# Notebook: a nanobody against the SecB preprotein translocase subunit

The surface this nanobody covers is mixed. One helix offers a row of acidic side chains that gives way to a greasy stretch, a second helix adds an aromatic ring and small residues, and lysines sit in the loops nearby. The target is SecB from Pseudobutyrivibrio, a member of a family of bacterial chaperones that help deliver proteins for export. Nothing here is measured: the structures are computed, and each effect rests on how a structure prediction model rates the interface.

Target, SecB: MNLNEITAGIELLGNNINKLVIKNSLVNFADAKEKRIDFCINKPRFEKDEDGLMGQIEIEFKIDLINSEEQKCHMEIALEGAFVPSGDIDEEQFEQLVMVNGAAALVSIARGKIEAISGNVLNSGKIVIPFINVLEYYKEASMK

Starting nanobody, the first parent: EVQLVESGGGLVQAGGSLRLSCVASGINKRILLYAWYRQPPGNERDWVATIIFRNPDYADSVKGRFTVSRDNAKNTLYLQMNSLEPEDTATYYCWDMLSDIWGQGTLVTVSS

Predicted starting complex, target first:
Amino acid sequence: MNLNEITAGIELLGNNINKLVIKNSLVNFADAKEKRIDFCINKPRFEKDEDGLMGQIEIEFKIDLINSEEQKCHMEIALEGAFVPSGDIDEEQFEQLVMVNGAAALVSIARGKIEAISGNVLNSGKIVIPFINVLEYYKEASMK
Amino acid sequence: EVQLVESGGGLVQAGGSLRLSCVASGINKRILLYAWYRQPPGNERDWVATIIFRNPDYADSVKGRFTVSRDNAKNTLYLQMNSLEPEDTATYYCWDMLSDIWGQGTLVTVSS
């Protein structure tokens, strides 16, 4: 099947780490007795100009691994992506794709970055982010 | 910035129906991530229903009786309320999750 027939209608132009905080005194991942991962999707920004549509969305992870008061790891990472349409889609379709498919793509990119960074910070082991259902995230956020 | 105006509230007898409207205006007024909440007299706001793009979800207490929908041409979110009960008495609010903007509310009173 030709890839051009099955594209999702948005293109990731690039991504940027806007915030990275690491405070570590944990030696090995396996030593952690408590593991907490907090996630959010920050408010997207959409623009329309002479060159077309652009959307920017930022996701954020806050991670705490705790063995004891003196052996713990804290990590924060904020990752932003910029997206453009890659086909004939209207503004509503574009915004929905950025907020769902775009956010999911950034989560996958962040997963790789977090694995690599934590693998270099810890003596052994790494932090692995589970798969995230972005639609379910928005549902849960709506019920606050 | 988005502005929200609810309407359609009023007095109705138990078993009756009402349709609430929430009209969105302003820049970027698309109805994408919206919710209905209600505040019964003397209580906190309770979640009622959500529409995430085109996918609705409902609180258990209103499932099967309430239906959320939208009309993109009118930038309007609707809450169709059927089989109303006295416990449904509340001020109903719409909420734009992206802008964190609430409407002023519309009062629904269900009498026995």

Numbering is sequential along each chain. On the target, the acidic row is Glu91, Glu92 and Glu95, the greasy stretch includes Met99 and Val100, and the second helix carries Leu135, Tyr138, Ala141 and Ser142. Lys43 and Phe46 lie near the acidic end. The binder reaches this surface with its three variable loops, CDR1 to CDR3, and some framework residues.

## 1. Arg30Lys, Thr50Ser, Phe53Val

In the parent, CDR1 Arg30 lies against target Glu91, Glu92 and Glu95, with salt bridges to Glu91 and Glu95. CDR2 Thr50 hydrogen-bonds to Ser142, and CDR2 Phe53 fills a patch of Gln96, Met99, Val100 and Leu135. The mutant changes all three.

The modelled interaction gets weaker, and the parent stays. The mutant's placement is too uncertain to read new contacts. Lys30 keeps the charge and Ser50 the hydroxyl, so the lost bulk at 53 is a plausible cause, though the trio cannot be separated.

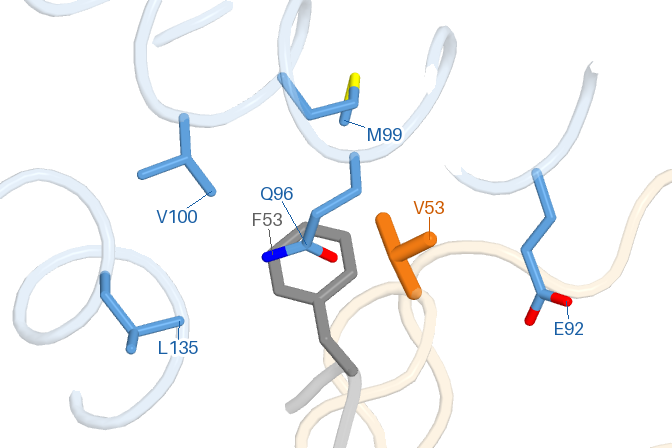
Phe53Val, with the old side chain in gray, the new one in orange and target residues Glu92, Gln96, Met99, Val100 and Leu135 in blue. Here and below, any dashes link polar atoms that lie close in one sampled model; the text goes by what most predictions agree on, which may be fewer bonds.

## 2. Arg30Tyr, Thr50Asn, Phe53Tyr

The same three positions change again, from the same parent contacts. Tyr30 swaps charge for an aromatic ring, Asn50 brings an amide, and Tyr53 keeps the ring of Phe53 but adds a hydroxyl.

This combination is predicted to be harmful, so the parent is kept. The model does not settle on a reliable pose. Losing a positive charge beside three glutamates probably hurts, but the other two edits may contribute.

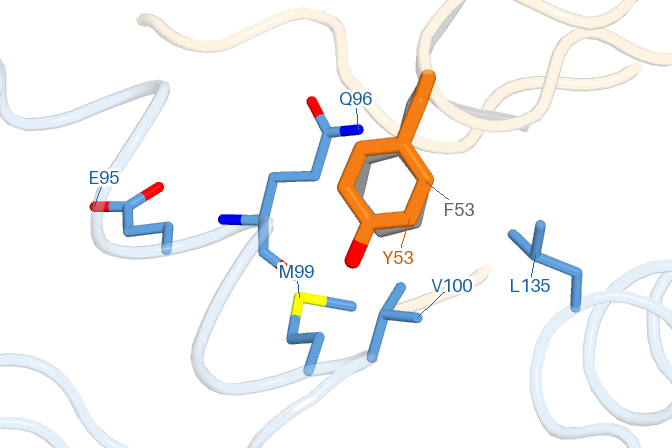
Phe53Tyr laid onto the parent's pose, near target Glu95, Gln96, Met99, Val100 and Leu135.

## 3. Lys29Gly, Leu33Tyr

Both edits fall in CDR1. Lys29 has no steady contact with the target, while Leu33 rests on target Met99 and Tyr138. Gly29 removes a long charged side chain; Tyr33 replaces a greasy one with a larger ring bearing a hydroxyl.

The modelled interface deteriorates, and the parent is unchanged. With no dependable pose, the contacts cannot explain why, or say which edit is responsible.

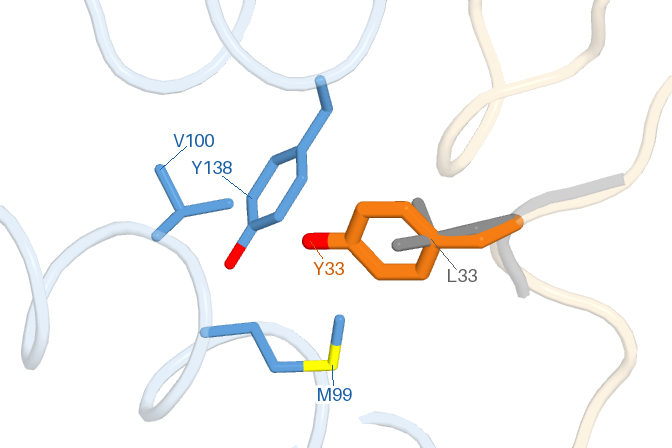
Leu33Tyr laid onto the parent's pose, with target Met99, Val100 and Tyr138.

## 4. Arg54Leu

A single edit in CDR2. Arg54 sits at the edge of the interface, only just reaching target Glu92. Leucine is greasy and uncharged.

The edit is predicted to be harmful, and the parent keeps Arg54. Again the mutant's position is unclear. A likely reason is that a greasy side chain gains little beside polar Glu92 and Gln96.

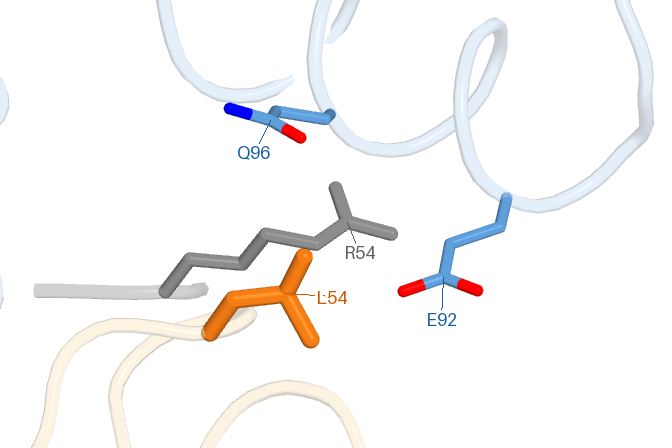
Arg54Leu, with target Glu92 and Gln96.

## 5. Asn28Thr, Arg54Asp, Met97Pro

These edits touch all three loops. CDR1 Asn28 has no steady partner, CDR2 Arg54 grazes target Glu92, and CDR3 Met97 lies against target Ala141 and Ser142.

The modelled interface improves, and all three edits carry forward into the new parent. Thr28 comes just within reach of Lys43, and Pro97 keeps Ser142 but not Ala141. Asp54 brings a negative charge close to Glu92, which should not help in itself. Elsewhere, Leu32 trades Glu92 for Met99, Leu33 loses Met99, Leu98 trades Met99 for Tyr138, and binder Asp57 forms a salt bridge with target Lys139. That new bridge may contribute, but the gain belongs to the set.

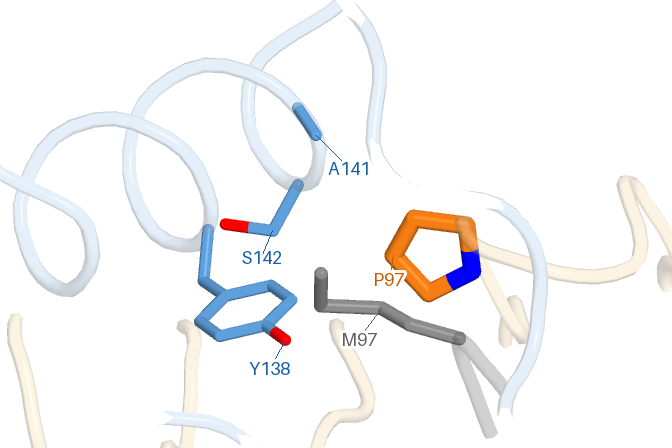
Met97Pro, with target Tyr138, Ala141 and Ser142.

## 6. Leu32Ile, Asp57Leu, Asp96Asn

In the new parent, CDR1 Leu32 touches target Glu95 and Met99. Asp57 in CDR2 and Asp96 in CDR3 form salt bridges with target Lys139 and Lys43. The mutant reshapes the first side chain and neutralizes the other two.

The modelled interaction becomes weaker, so the parent stands. No trustworthy set of new contacts emerges. Two acids facing lysines are gone, which fits the loss, although Leu32Ile cannot be cleared.

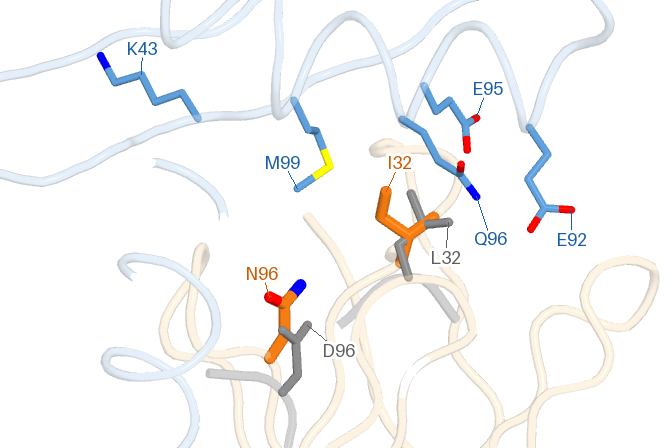
Leu32Ile and Asp96Asn, with target Lys43, Glu92, Glu95, Gln96 and Met99.

## 7. Arg30Gly, Asp54Gly, Ser99Asn

Arg30 still spans the three glutamates, Asp54 sits near Glu92 with like charge, and CDR3 Ser99 hydrogen-bonds to target Lys43. The mutant strips the first two side chains to glycine and enlarges the third.

The predicted harm is large, and the parent is retained. The pose is not reliable enough for new contacts. Removing Asp54 should ease repulsion, so the missing Arg30 charge is the likelier problem, though this is not isolated.

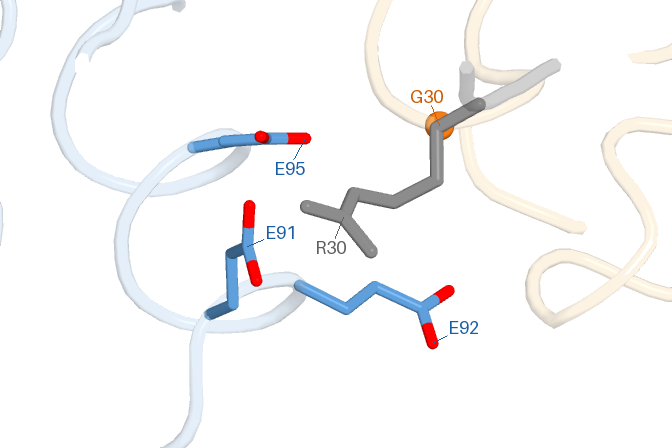
Arg30Gly, with target Glu91, Glu92 and Glu95.

## 8. Leu33Tyr

This edit returns from mutant 3, now alone and on a different parent. Leu33 in CDR1 currently touches only target Tyr138.

The modelled interface improves greatly, and Tyr33 joins the parent. The new side chain contacts Met99, Tyr138 and Ser142 and hydrogen-bonds to the backbone of Tyr138. Nearby, Leu32 trades Met99 for Glu92, Ile52 gains Leu135, Leu98 leaves Tyr138, and Asp54 is no longer close to Glu92. Tyrosine probably suits this spot because it combines a broad ring with a polar hydroxyl.

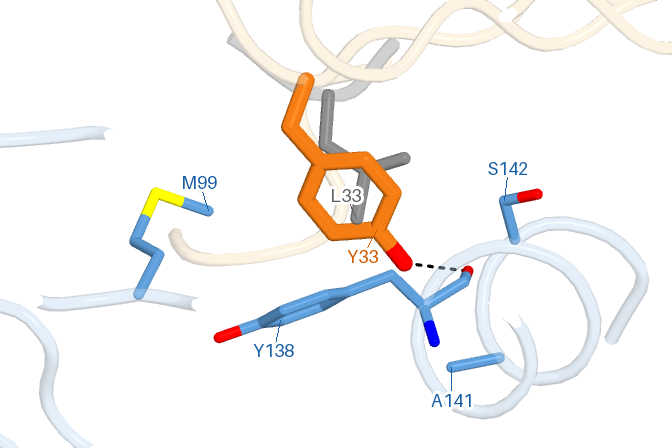
Leu33Tyr, with target Met99, Tyr138, Ala141 and Ser142.

## 9. Tyr33Phe, Asn55Glu

Tyr33 now has the contacts just described, and CDR2 Asn55 lies at the fringe near target Leu135. Phe33 would keep the ring without the hydroxyl; Glu55 would add a negative charge.

The mutant is predicted to be severely harmful, and the parent holds. Its pose is too uncertain to interpret in detail. The lost hydroxyl and a charge placed near greasy Leu135 are both reasonable suspects.

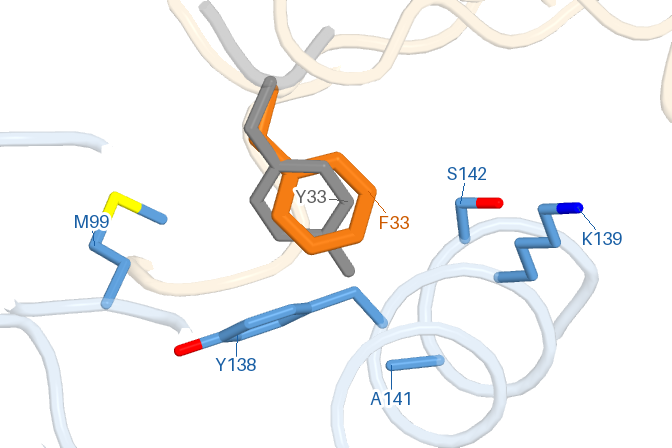
Tyr33Phe, with target Met99, Tyr138, Lys139, Ala141 and Ser142.

## 10. Tyr33Ser, Thr50Ile

Position 33 changes again, this time to a small residue with a hydroxyl but no ring. In CDR2, Thr50, which hydrogen-bonds to target Ser142, becomes purely greasy isoleucine.

The modelled interaction weakens sharply; the parent remains. No firm pose is available. Ser33 cannot replace the area of the ring and Ile50 cannot hydrogen-bond through its side chain, so either edit could be costly.

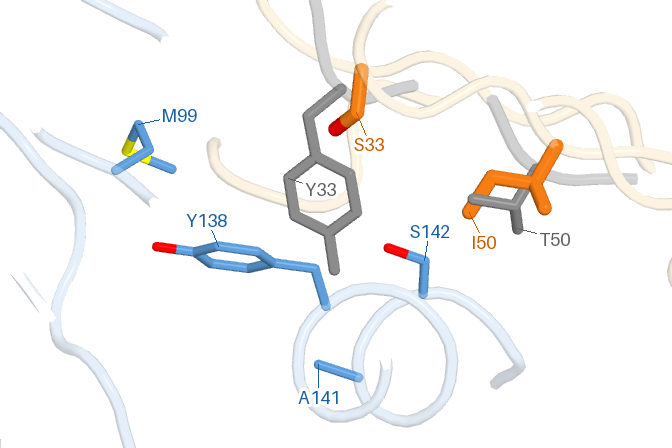
Tyr33Ser and Thr50Ile, with target Met99, Tyr138, Ala141 and Ser142.

## 11. Ile31Leu

Ile31, in CDR1, has no steady contact with the target. Leucine is equally greasy and differs only in shape.

Even so, the edit is predicted to be harmful, and Ile31 stays. Leu31 has no steady contact either, so the interface does not explain the result. An effect on the loop's own shape is possible but not shown.

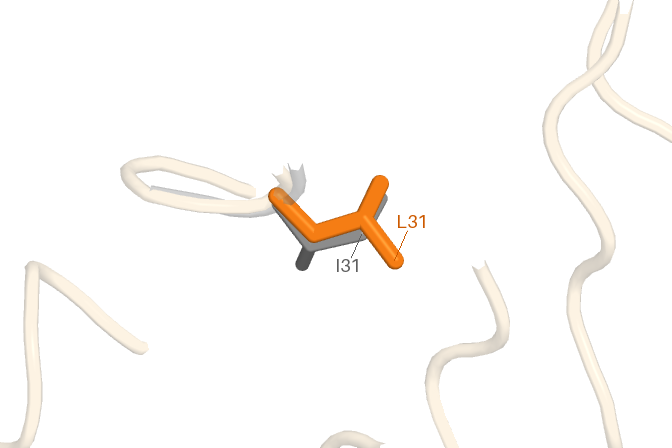
Ile31Leu, with no target residue close enough to be drawn.

## 12. Lys29Gly, Ile52Leu

Lys29Gly reappears from mutant 3 with a new companion. Lys29 has no steady target contact, while CDR2 Ile52 touches target Leu135 and Tyr138.

The modelled interface improves, and both edits enter the parent. Gly29 comes near Phe46 and Glu95, and Leu52 keeps Tyr138 but not Leu135. Next door, the Thr28 side chain hydrogen-bonds to the backbone of Phe46 and touches its side chain, while the backbone of Arg30 hydrogen-bonds to Glu95. In exchange, Arg30 loses its salt bridge with Glu95, and Leu98 loses Pro44. A small residue at 29 may let CDR1 sit closer, but Leu52 shares any credit.

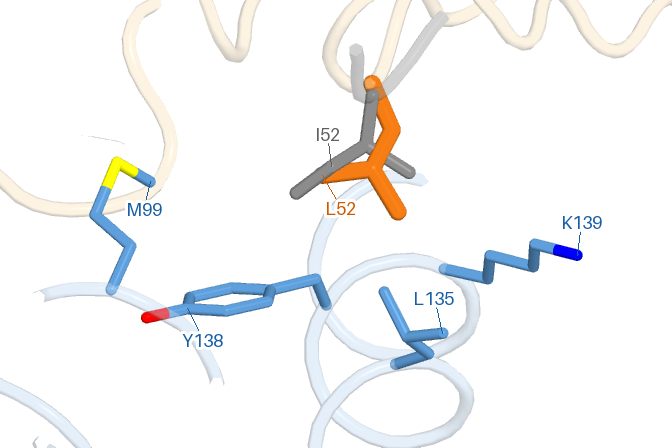
Ile52Leu, with target Met99, Leu135, Tyr138 and Lys139.

## 13. Gly29Leu

This edit tests position 29 alone. Gly29 lies just within reach of target Phe46 and Glu95, and leucine puts a bulky greasy side chain there.

The predicted harm is large, and Gly29 is kept. Leu29 finds no steady contact. Thr28 loses Phe46 and the Arg30 backbone loses its hydrogen bond to Glu95, while a Ser99 hydrogen bond to Lys43 does not compensate. Bulk at 29 probably keeps the loop from settling.

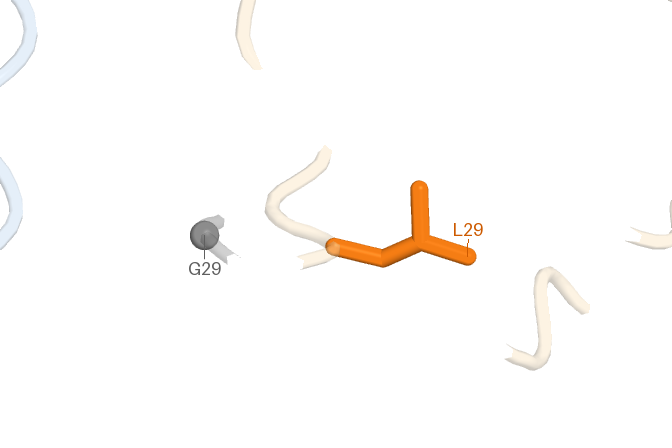
Gly29Leu, with the old binder laid onto the new pose and no target residue close enough to be drawn.

## 14. Arg30Thr, Leu32Thr, Leu98Ile

Arg30 holds Glu91 by a salt bridge and Glu95 through its backbone. Leu32 covers Glu92, Glu95 and Met99, and CDR3 Leu98 touches Lys43 and Tyr138. The mutant makes the CDR1 pair smaller and polar, and Leu98 becomes a branched relative.

The modelled interface deteriorates badly, and the parent survives. Thr30 still touches Glu91 and hydrogen-bonds to Glu95 through both backbone and side chain, but the salt bridge is gone. Thr32 has only marginal contact, and Ile98 moves to Pro44. Leu52 regains Leu135, while Thr28, Trp95 and Asp96 lose packing against Phe46, Lys144 and Lys43. Lost charge and lost greasy bulk both fit the decline.

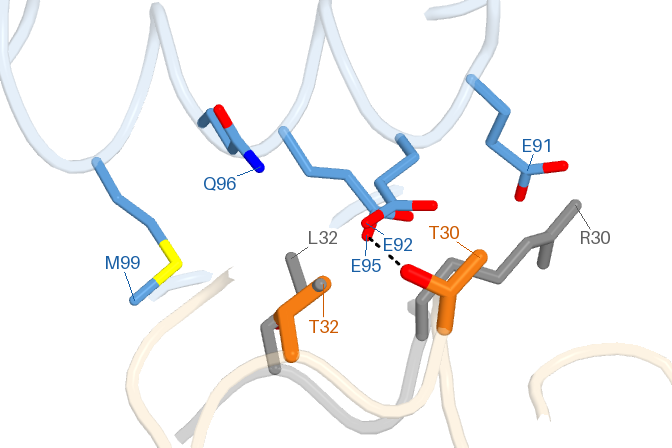
Arg30Thr and Leu32Thr, with target Glu91, Glu92, Glu95, Gln96 and Met99.

## 15. Tyr33Asn, Pro97Val

Tyr33 touches Met99, Tyr138 and Ser142 and hydrogen-bonds to the backbone of both Tyr138 and Ser142. Pro97 rests on Ser142. The mutant exchanges the ring for a small amide and the proline for valine.

The predicted harm is again large, so neither edit is kept. Asn33 retains only the hydrogen bond to the Tyr138 backbone. Val97 touches Ala141 as well as Ser142, and Asp100 gains a salt bridge with Lys144, yet Thr28, Arg30 and Leu32 each lose a contact. The missing ring is a likely factor, though Pro97Val may share the blame.

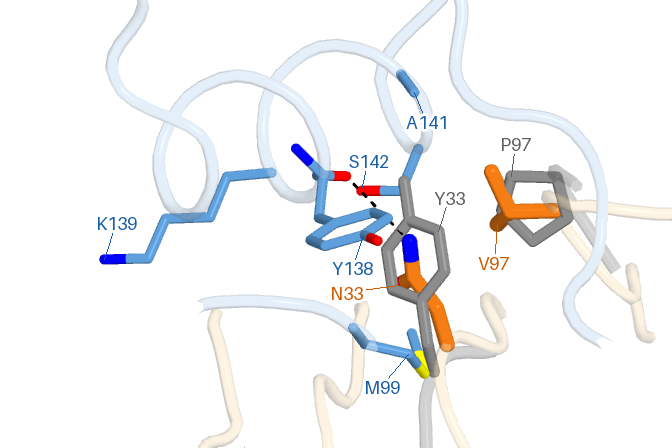
Tyr33Asn and Pro97Val, with target Met99, Tyr138, Lys139, Ala141 and Ser142.

## The final parent

The best design overall is the parent from mutant 12, carrying Asn28Thr, Lys29Gly, Leu33Tyr, Ile52Leu, Arg54Asp and Met97Pro. Its modelled interface is far stronger than the starting one.

Final nanobody: EVQLVESGGGLVQAGGSLRLSCVASGITGRILYYAWYRQPPGNERDWVATILFDNPDYADSVKGRFTVSRDNAKNTLYLQMNSLEPEDTATYYCWDPLSDIWGQGTLVTVSS

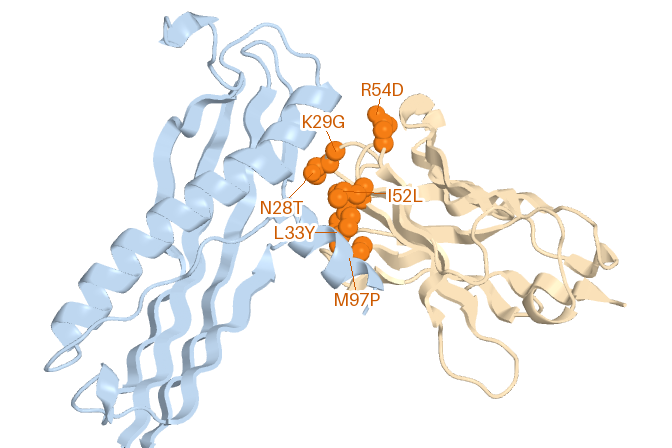
The whole final complex, with the target in pale blue, the binder in pale orange and the side chains that differ from the start as orange spheres.

## What this target wants from a binder

The predictions most clearly favor tyrosine at 33, against Met99, Tyr138 and Ser142. Leu33Tyr helps greatly alone, though not beside Lys29Gly in the first parent, so context matters. Phenylalanine, serine and asparagine there all belong to failing mutants, which suggests that ring and hydroxyl both count.

Facing the glutamates, arginine at 30 looks best: lysine, tyrosine, glycine and threonine all appear in weaker mutants, though never alone. Beside it, glycine at 29 is favored, and bulky leucine is harmful by itself. Leucine at 32, phenylalanine at 53 and threonine at 50 also seem worth keeping, with less certainty because their replacements were always combined with others. Acids facing Lys43 and Lys139 make chemical sense, but are likewise untested alone.

Avoid a greasy leucine at 54. Aspartate is tolerated there within an improving set, despite the nearby Glu92. Leave Ile31 alone too, even without a contact to explain it. Framework contacts, such as the salt bridge from Arg70 to Glu92, are present in the model but were never varied.